# Fitting an antibody to a four-helix bundle protein

How can an antibody cover greasy side chains while satisfying the charges and backbone groups beside them? That is the problem posed by this site on a four-helix bundle protein from Bacteroidota, where leucines and aromatic rings lie among polar residues across helices and loops.

Target sequence: MERDLKGRTKKFALSIINLVELLPNTISGRAIANQLIRCGTSVAANYRAATRSRSDKEFVAKIGIVIEEADESEFWLEMIQEKGWFDVSLLKQEANELIAIFVSIVKKMKLK

Starting antibody variable domains: VH: QVQLVQSGAEVKKPGSSVKVSCKASGGTLTKYFVHWVRQAPGQGLEYLGYILMKEGYTNYNEKFKGRVTITADKSTSTAYMELSSLRSEDTAVYYCARFGDITMNGKDDYWGQGTMVTVSS VL: DVVMTQSPLSLPVTLGQPASISCRSSQSLEFFPGLNFLYWFQQRPGQSPRRLIYKASNRDSGVPDRFSGSGSGTDFTLKISRVEAEDVGVYYCMQAMKQPLTFGQGTKLEIK

A model of the two together, with the target as the first chain:
Amino acid sequence: MERDLKGRTKKFALSIINLVELLPNTISGRAIANQLIRCGTSVAANYRAATRSRSDKEFVAKIGIVIEEADESEFWLEMIQEKGWFDVSLLKQEANELIAIFVSIVKKMKLK
Amino acid sequence: QVQLVQSGAEVKKPGSSVKVSCKASGGTLTKYFVHWVRQAPGQGLEYLGYILMKEGYTNYNEKFKGRVTITADKSTSTAYMELSSLRSEDTAVYYCARFGDITMNGKDDYWGQGTMVTVSS
Amino acid sequence: DVVMTQSPLSLPVTLGQPASISCRSSQSLEFFPGLNFLYWFQQRPGQSPRRLIYKASNRDSGVPDRFSGSGSGTDFTLKISRVEAEDVGVYYCMQAMKQPLTFGQGTKLEIK
């Protein structure tokens, strides 16, 4: 279902922005924040670009990028959870759900 | 059970400093965040800042930045809050509290009994 | 800073009757869809504060089920279904969305 994936990925990106502003200003906190804000916001930006694709091949390629960025986001969220700075379990679950949705979209497109 | 025991009441003159201690018994502060909150007589709660005990990282309310210093001694499971350049407006009960993260989240909250600091000339 | 506004500031209630306290924030406290960083604290006379409700609607351990929290975004409510004598005290909402953490002015609940 395409119902508001633009909105959903945008809300995910905004949540990532909220989170990185709360992380400790330490070497590891800054390092994780820099990686997470890039990949987390890229989920939304690349999905938005994918909706403007001119072909199915272009769309699938861009959704592949969305999947990669969401997977990297999930990894950094896992690191934050393990460090105990902030409870990110719901945000990490959202990253996993987005990955599952986009993987399903790619599989359906490739079966045609 | 975990108890946070704070140092005793203090009477201070304007321009001096106060250092309030907060020690855990029946548990530890090492893996936790210690937040500091104050309450002027008859007034509401006001947030001062926190320390991440393990790493010593602090975050201060900008209203108090430059006057407040929060520190930790992990070996004794003790946090400290020092407020300098005291004014009469700093008269308040000062509380420490242990939480699981930077947003006062976690399964349970533990508060110290409060430390009355009176600033008078 | 996020401004937290409580209403009413004084709440006389007859024993056994319901009580309701409103809290409004100057900014949305929705960190993630369905997750609002709004907390409720109780301070009984002469005691330290105690957390009652975390993340808008979750009761802390040992808090009676007559206490409930609700709301989202900028508007939140704490309800006590049947006020008991032990409920006398001051109730504070607090936002945990942005540093510094900020409290409402407090609502003094009294038995009339």
């Amino acid at each position: 279902m395409e119902r508001d994936l633009k909105g959903r990925t945008k809300k995910f990106a905004l949540s990532i922005i909220n989170l990185v502003e709360l992380l400790p200003n330490t070497i590891s906190g800054r390092a994780i924040a820099n990686q997470l804000i890039r990949c987390g916001t890229s989920v939304a930006a690349n999905y938005r670009a994918a909706t403007r694709s001119r072909s199915d091949k272009e769309f699938v390629a861009k959704i592949g990028i969305v999947i990669e960025e969401a997977d990297e986001s999930e990894f950094w969220l896992e690191m934050i959870q393990e460090k105990g700075w902030f409870d990110v379990s719901l945000l990490k679950q959202e990253a996993n759900e987005l990955i599952a949705i986009f993987v399903s979209i790619v599989k359906k497109m490739k079966l045609k | 059970q975990v108890q946070l025991v704070q140092s005793g009441a203090e009477v201070k003159k304007p321009g001096s400093s106060v250092k309030v201690s907060c020690k855990a018994s029946g548990g530890t502060l090492t893996k936790y965040f210690v937040h500091w909150v104050r309450q002027a007589p008859g007034q509401g709660l006001e947030y001062l800042g926190y320390i991440l005990m393990k790493e010593g990282y602090t975050n201060y309310n900008e209203k108090f930045k430059g006057r407040v210093t929060i520190t930790a001694d992990k070996s004794t499971s003790t946090a400290y809050m020092e407020l300098s350049s005291l004014r009469s407006e700093d008269t308040a009960v000062y509380y420490c509290a242990r939480f699981g993260d930077i947003t006062m989240n976690g399964k349970d909250d533990y508060w110290g009994q409060g430390t009355m600091v009176t600033v008078s000339s | 800073d996020v401004v937290m506004t409580q209403s009413p500031l004084s709440l006389p209630v007859t024993l056994g009757q319901p009580a309701s306290i409103s809290c409004r924030s100057s900014q949305s406290l929705e960190f993630f869809p369905g997750l609002n960083f709004l907390y409720w604290f109780q301070q009984r006379p002469g005691q330290s504060p105690r957390r009652l409700i975390y993340k808008a609607s979750n009761r802390d351990s040992g808090v009676p089920d007559r206490f409930s929290g609700s709301g989202s975004g900028t508007d939140f409510t704490l309800k006590i279904s049947r006020v008991e004598a032990e409920d006398v005290g001051v109730y504070y909402c607090m936002q945990a969305m942005k540093q510094p953490l900020t409290f409402g002015q407090g609502t003094k609940l009294e038995i009339k």

All structures and binding effects here are computed, and experiments would be needed to confirm them. Antibody residues are marked heavy or light and numbered sequentially along each chain; the CDRs are the antibody's binding loops. Each candidate makes one swap in the best design so far, initially the starting antibody.

## Heavy Glu55 to Ile

Heavy Glu55, in CDR-H2, forms a salt bridge with target Lys83. Can a hydrophobic side chain take its place?

Prediction: The candidate ranks far worse, and glutamate stays. No reliable bound arrangement emerges, plausibly because isoleucine offers the lysine no opposite charge.

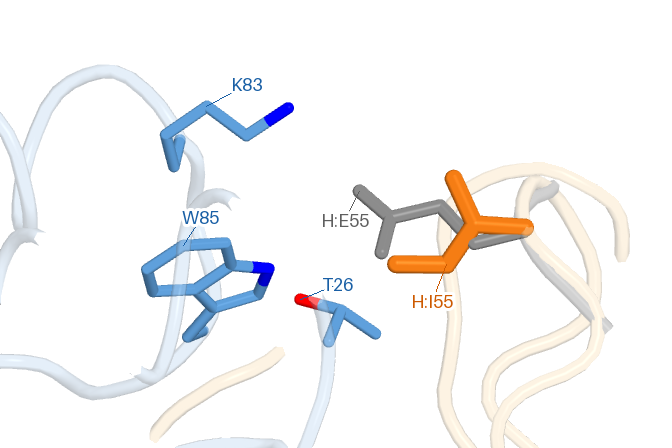
Heavy Glu55 to Ile overlaid on the earlier pose, with the old side chain gray, the new one orange, and target Thr26, Lys83 and Trp85 blue. Throughout, dashed lines are the polar contacts of just the one model drawn; the text counts only contacts that most of the models share.

## Heavy Asp101 to Tyr

Heavy Asp101, in CDR-H3, only grazes the target loop from Gly84 to Asp87. What happens with a large aromatic ring here?

Prediction: The swap is predicted to impair binding severely and is dropped. The antibody's placement becomes uncertain; tyrosine may be too bulky, or the aspartate itself may matter.

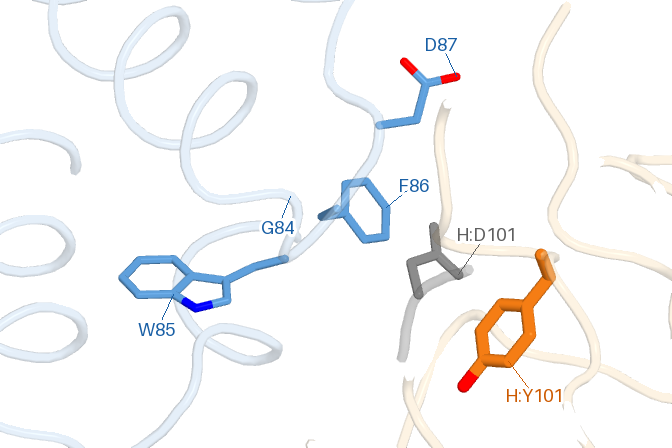
Heavy Asp101 to Tyr overlaid on the earlier pose, beside target Gly84, Trp85, Phe86 and Asp87.

## Heavy Tyr57 to Ser

In CDR-H2, heavy Tyr57 lies against target Pro24, Asn25 and Thr26 and hydrogen-bonds to the Asn25 backbone. Will a smaller hydroxyl-bearing residue serve?

Prediction: Serine is strongly disfavored by the calculation, so tyrosine remains. The complex cannot be modelled with confidence. Serine probably lacks both the surface to cover this loop and the reach for its backbone.

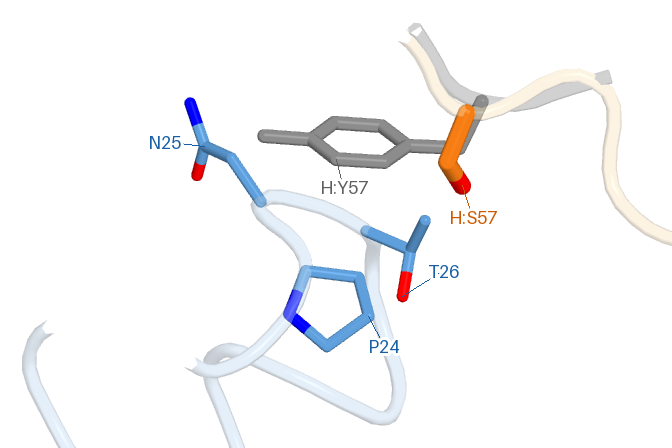
Heavy Tyr57 to Ser overlaid on the earlier pose, beside target Pro24, Asn25 and Thr26.

## Light Lys55 to Glu

Light Lys55, in CDR-L2, makes a salt bridge to target Asp87. What does reversing its charge do?

Prediction: This candidate is far inferior by the score, and lysine is kept. No dependable pose is found, with repulsion between the two carboxylates a likely cause.

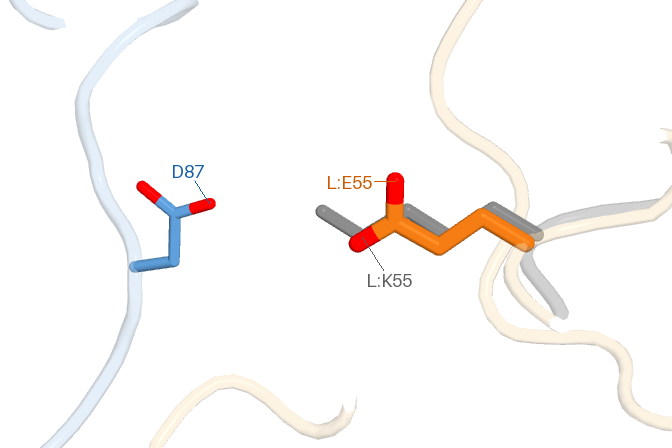
Light Lys55 to Glu overlaid on the earlier pose, beside target Asp87.

## Light Phe37 to Leu

Light Phe37, in CDR-L1, rests against target Phe86. How does a smaller, nonaromatic hydrophobe compare?

Prediction: The swap is predicted to improve binding and is carried forward. Leucine still meets target Phe86, so this contact apparently needs no second ring. It may fit more comfortably, though the unchanged partner leaves the gain unexplained.

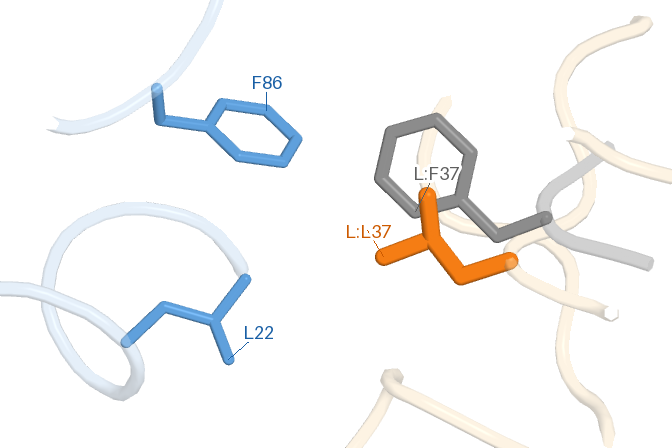
Light Phe37 to Leu, with target Leu22 and Phe86.

## Heavy Asp101 to Tyr, alongside light Leu37

With light Leu37 in place, heavy Asp101 sits against target Phe86. Does tyrosine fare differently in this setting?

Prediction: It again ranks far worse, and aspartate stays. Once more there is no trustworthy pose, suggesting that the obstacle is independent of the light-chain swap.

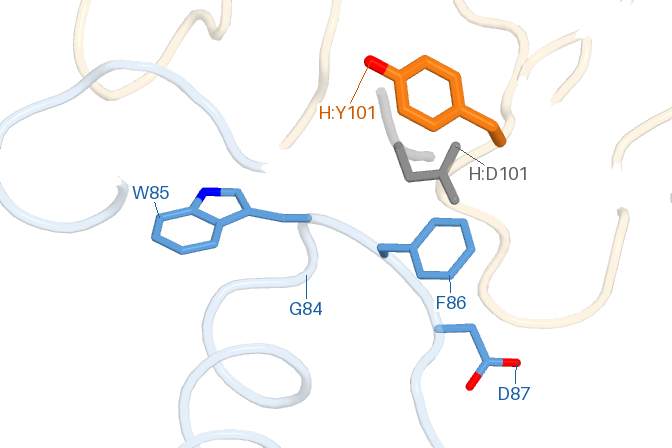
Heavy Asp101 to Tyr overlaid on the earlier design's pose, near target Gly84 through Asp87.

## Heavy Tyr50 to Glu

Heavy Tyr50, in CDR-H2, makes only glancing contact with target Pro24. Can this position take a negative charge?

Prediction: Glutamate is predicted to diminish binding sharply and is not kept. The binding geometry is left unresolved. So faint a contact hardly explains the loss; perhaps the ring supports neighboring antibody loops.

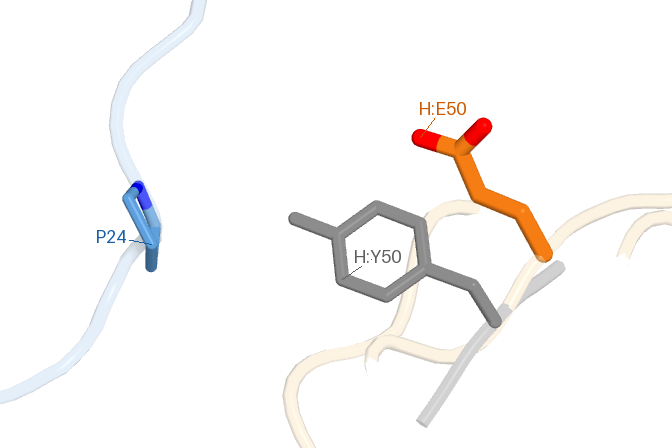
Heavy Tyr50 to Glu, with target Pro24.

## Light Phe31 to Met

Light Phe31, in CDR-L1, touches target Asn18, Leu19, Leu22, Phe86 and Leu91, and its backbone hydrogen-bonds to Asn18. Can flexible methionine stand in for the ring?

Prediction: The two rank about the same, so phenylalanine stays. Methionine loses the hydrogen bond and target Leu91 but keeps the other contacts. Its long, nonpolar side chain seems to fill the space adequately.

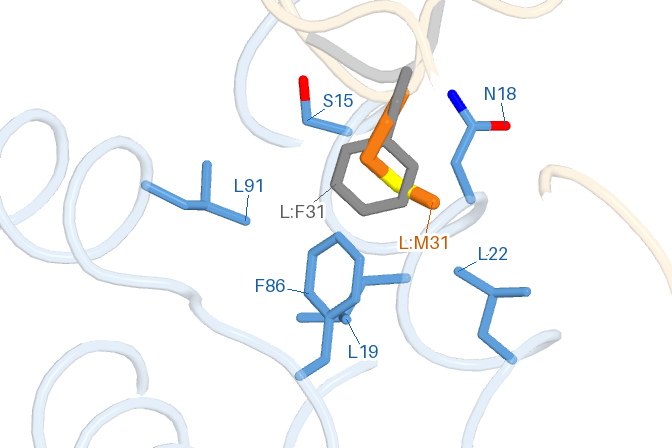
Light Phe31 to Met, with target Ser15, Asn18, Leu19, Leu22, Phe86 and Leu91.

## Heavy Phe99 to Ser

Heavy Phe99, in CDR-H3, has no persistent contact with the target. What follows from making it small and polar?

Prediction: The candidate is superior by the score and becomes the best design so far. Serine does not engage the target either, so contacts offer no explanation. It might let CDR-H3 settle differently.

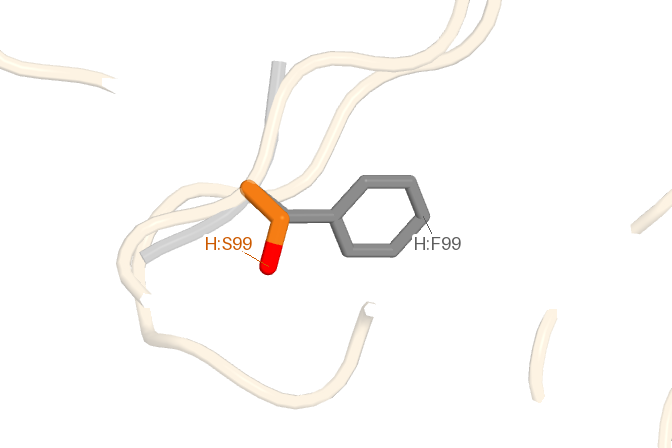
Heavy Phe99 to Ser, with no target residue near enough to draw.

## Light Phe31 to Val

Light Phe31 now nestles among target Asn18, Leu19, Leu22 and Phe86, with its backbone hydrogen-bonded to Ser15 and Asn18. Does a short, branched hydrophobe suit this spot?

Prediction: Valine is heavily disfavored by the calculation and is discarded. It retains only the bond to target Ser15, although light Leu35 gains contact with target Phe86, and light Leu37 with target Leu22. Since methionine is tolerated, reach probably matters more than aromaticity.

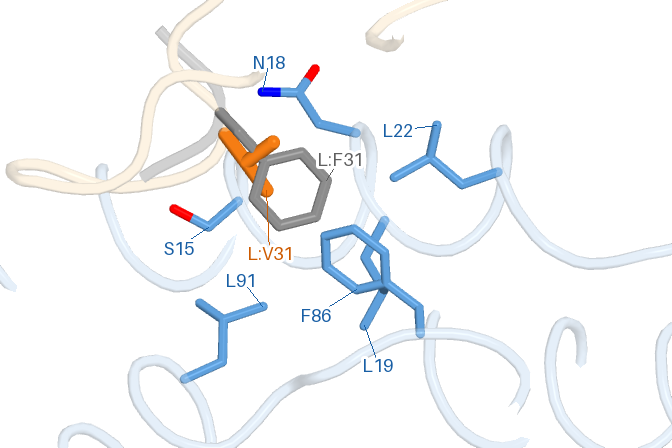
Light Phe31 to Val, with target Ser15, Asn18, Leu19, Leu22, Phe86 and Leu91.

## Heavy Asp101 to Leu

Heavy Asp101 now just brushes target Trp85 and Phe86. How does a nonpolar residue of similar shape fare?

Prediction: Leucine is predicted to impair binding greatly, so aspartate remains. Leucine makes no lasting target contact, heavy Lys54 comes near the like-charged target Lys83, and heavy Tyr57 loses its bond to the target Asn25 backbone. With tyrosine also disfavored, aspartate's compact, charged group may help position the loops.

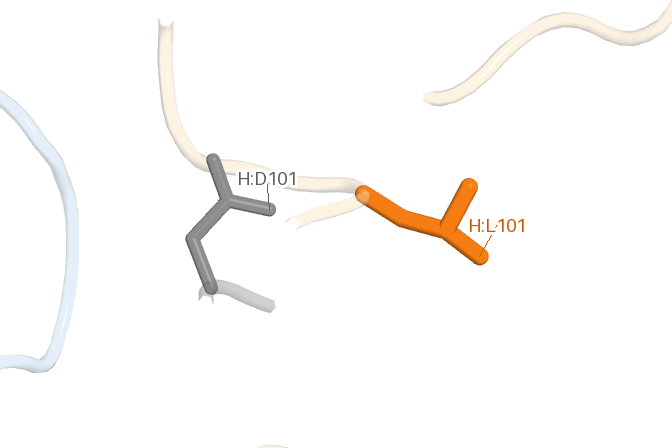
Heavy Asp101 to Leu, with the old antibody overlaid on the new pose and no target residue near enough to draw.

## Heavy Gly56 to Asp

Heavy Gly56, in CDR-H2, has no regular partner on the target. What does adding an acidic side chain do?

Prediction: The swap is predicted to boost binding and is kept. Aspartate has no consistent target contact either, but heavy Glu55 now leans on target Trp85, and heavy Thr103 on target Leu22. The benefit may be indirect, through a less flexible loop.

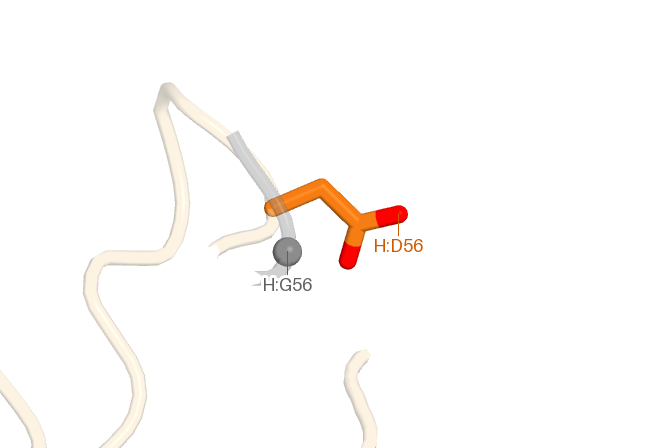
Heavy Gly56 to Asp, with no target residue close enough to show.

## Heavy Ile102 to Val

Heavy Ile102, in CDR-H3, contacts target Leu22 and Pro24 and shares a backbone-to-backbone hydrogen bond with target Trp85. Does trimming one carbon matter?

Prediction: The score is essentially unchanged, and isoleucine stays. Valine keeps the hydrogen bond but loses the packing. Heavy Phe33 picks up target Pro24 and light Phe31 picks up target Leu22, which may compensate.

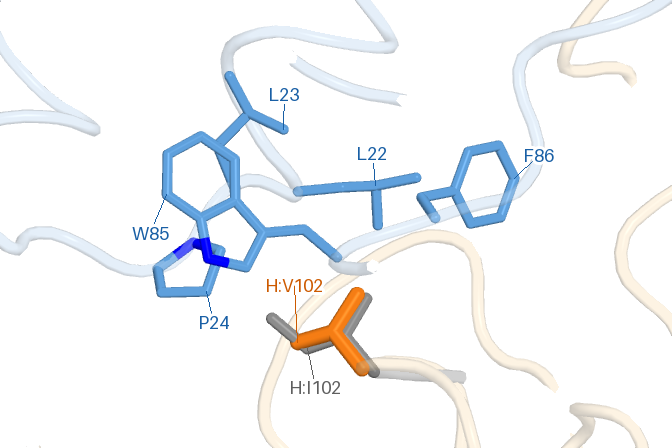
Heavy Ile102 to Val, with target Leu22, Leu23, Pro24, Trp85 and Phe86.

## Heavy Glu55 to Val

Besides its salt bridge to target Lys83, heavy Glu55 now touches and hydrogen-bonds to target Trp85. Can valine work beside that ring?

Prediction: The candidate ranks far worse, and glutamate is retained. Valine merely skims target Thr26; heavy Leu52 gains contact with target Pro24, while light Phe32 loses target Ser15. As with isoleucine here, losing the carboxylate is the likely cause.

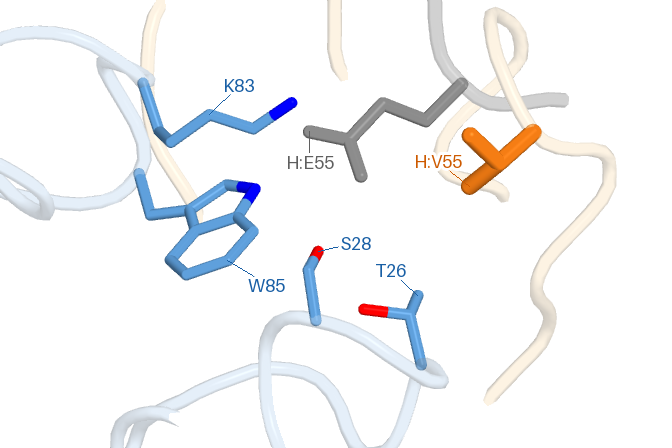
Heavy Glu55 to Val, with target Thr26, Ser28, Lys83 and Trp85.

## Light Leu37, heavy Ser99 and heavy Asp56 together

The best design overall carries light Phe37 to Leu, heavy Phe99 to Ser and heavy Gly56 to Asp. It ranks far better than the start, and its interface is predicted with confidence.

Final sequence: VH: QVQLVQSGAEVKKPGSSVKVSCKASGGTLTKYFVHWVRQAPGQGLEYLGYILMKEDYTNYNEKFKGRVTITADKSTSTAYMELSSLRSEDTAVYYCARSGDITMNGKDDYWGQGTMVTVSS VL: DVVMTQSPLSLPVTLGQPASISCRSSQSLEFFPGLNLLYWFQQRPGQSPRRLIYKASNRDSGVPDRFSGSGSGTDFTLKISRVEAEDVGVYYCMQAMKQPLTFGQGTKLEIK

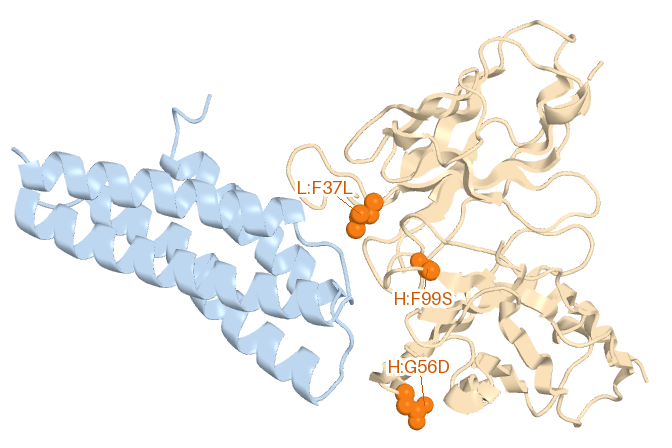
The whole final complex, with the target pale blue, the antibody pale orange and side chains that differ from the start as orange spheres.

## What this target wants

The predictions favor hydrophobic cover around target Leu19, Leu22 and Phe86: phenylalanine or methionine at light 31, leucine at light 37, and isoleucine or valine at heavy 102. Heavy Phe33 against target Trp85, and light Phe32 against target Leu90 and Leu91, extend that cover, though neither is varied here.

On the polar side, they favor glutamate at heavy 55 for target Lys83 and Trp85, and tyrosine at heavy 57 along the target loop around Asn25. Positions with little direct contact also count, with Tyr50, Asp56, Ser99 and Asp101 preferred in the heavy chain.

The calculations argue against branched hydrophobes at heavy 55, tyrosine or leucine at heavy 101, and short side chains at heavy 57 or light 31. They also disfavor glutamate at heavy 50 or light 55, even though the light Lys55 salt bridge is not among the final modelled contacts.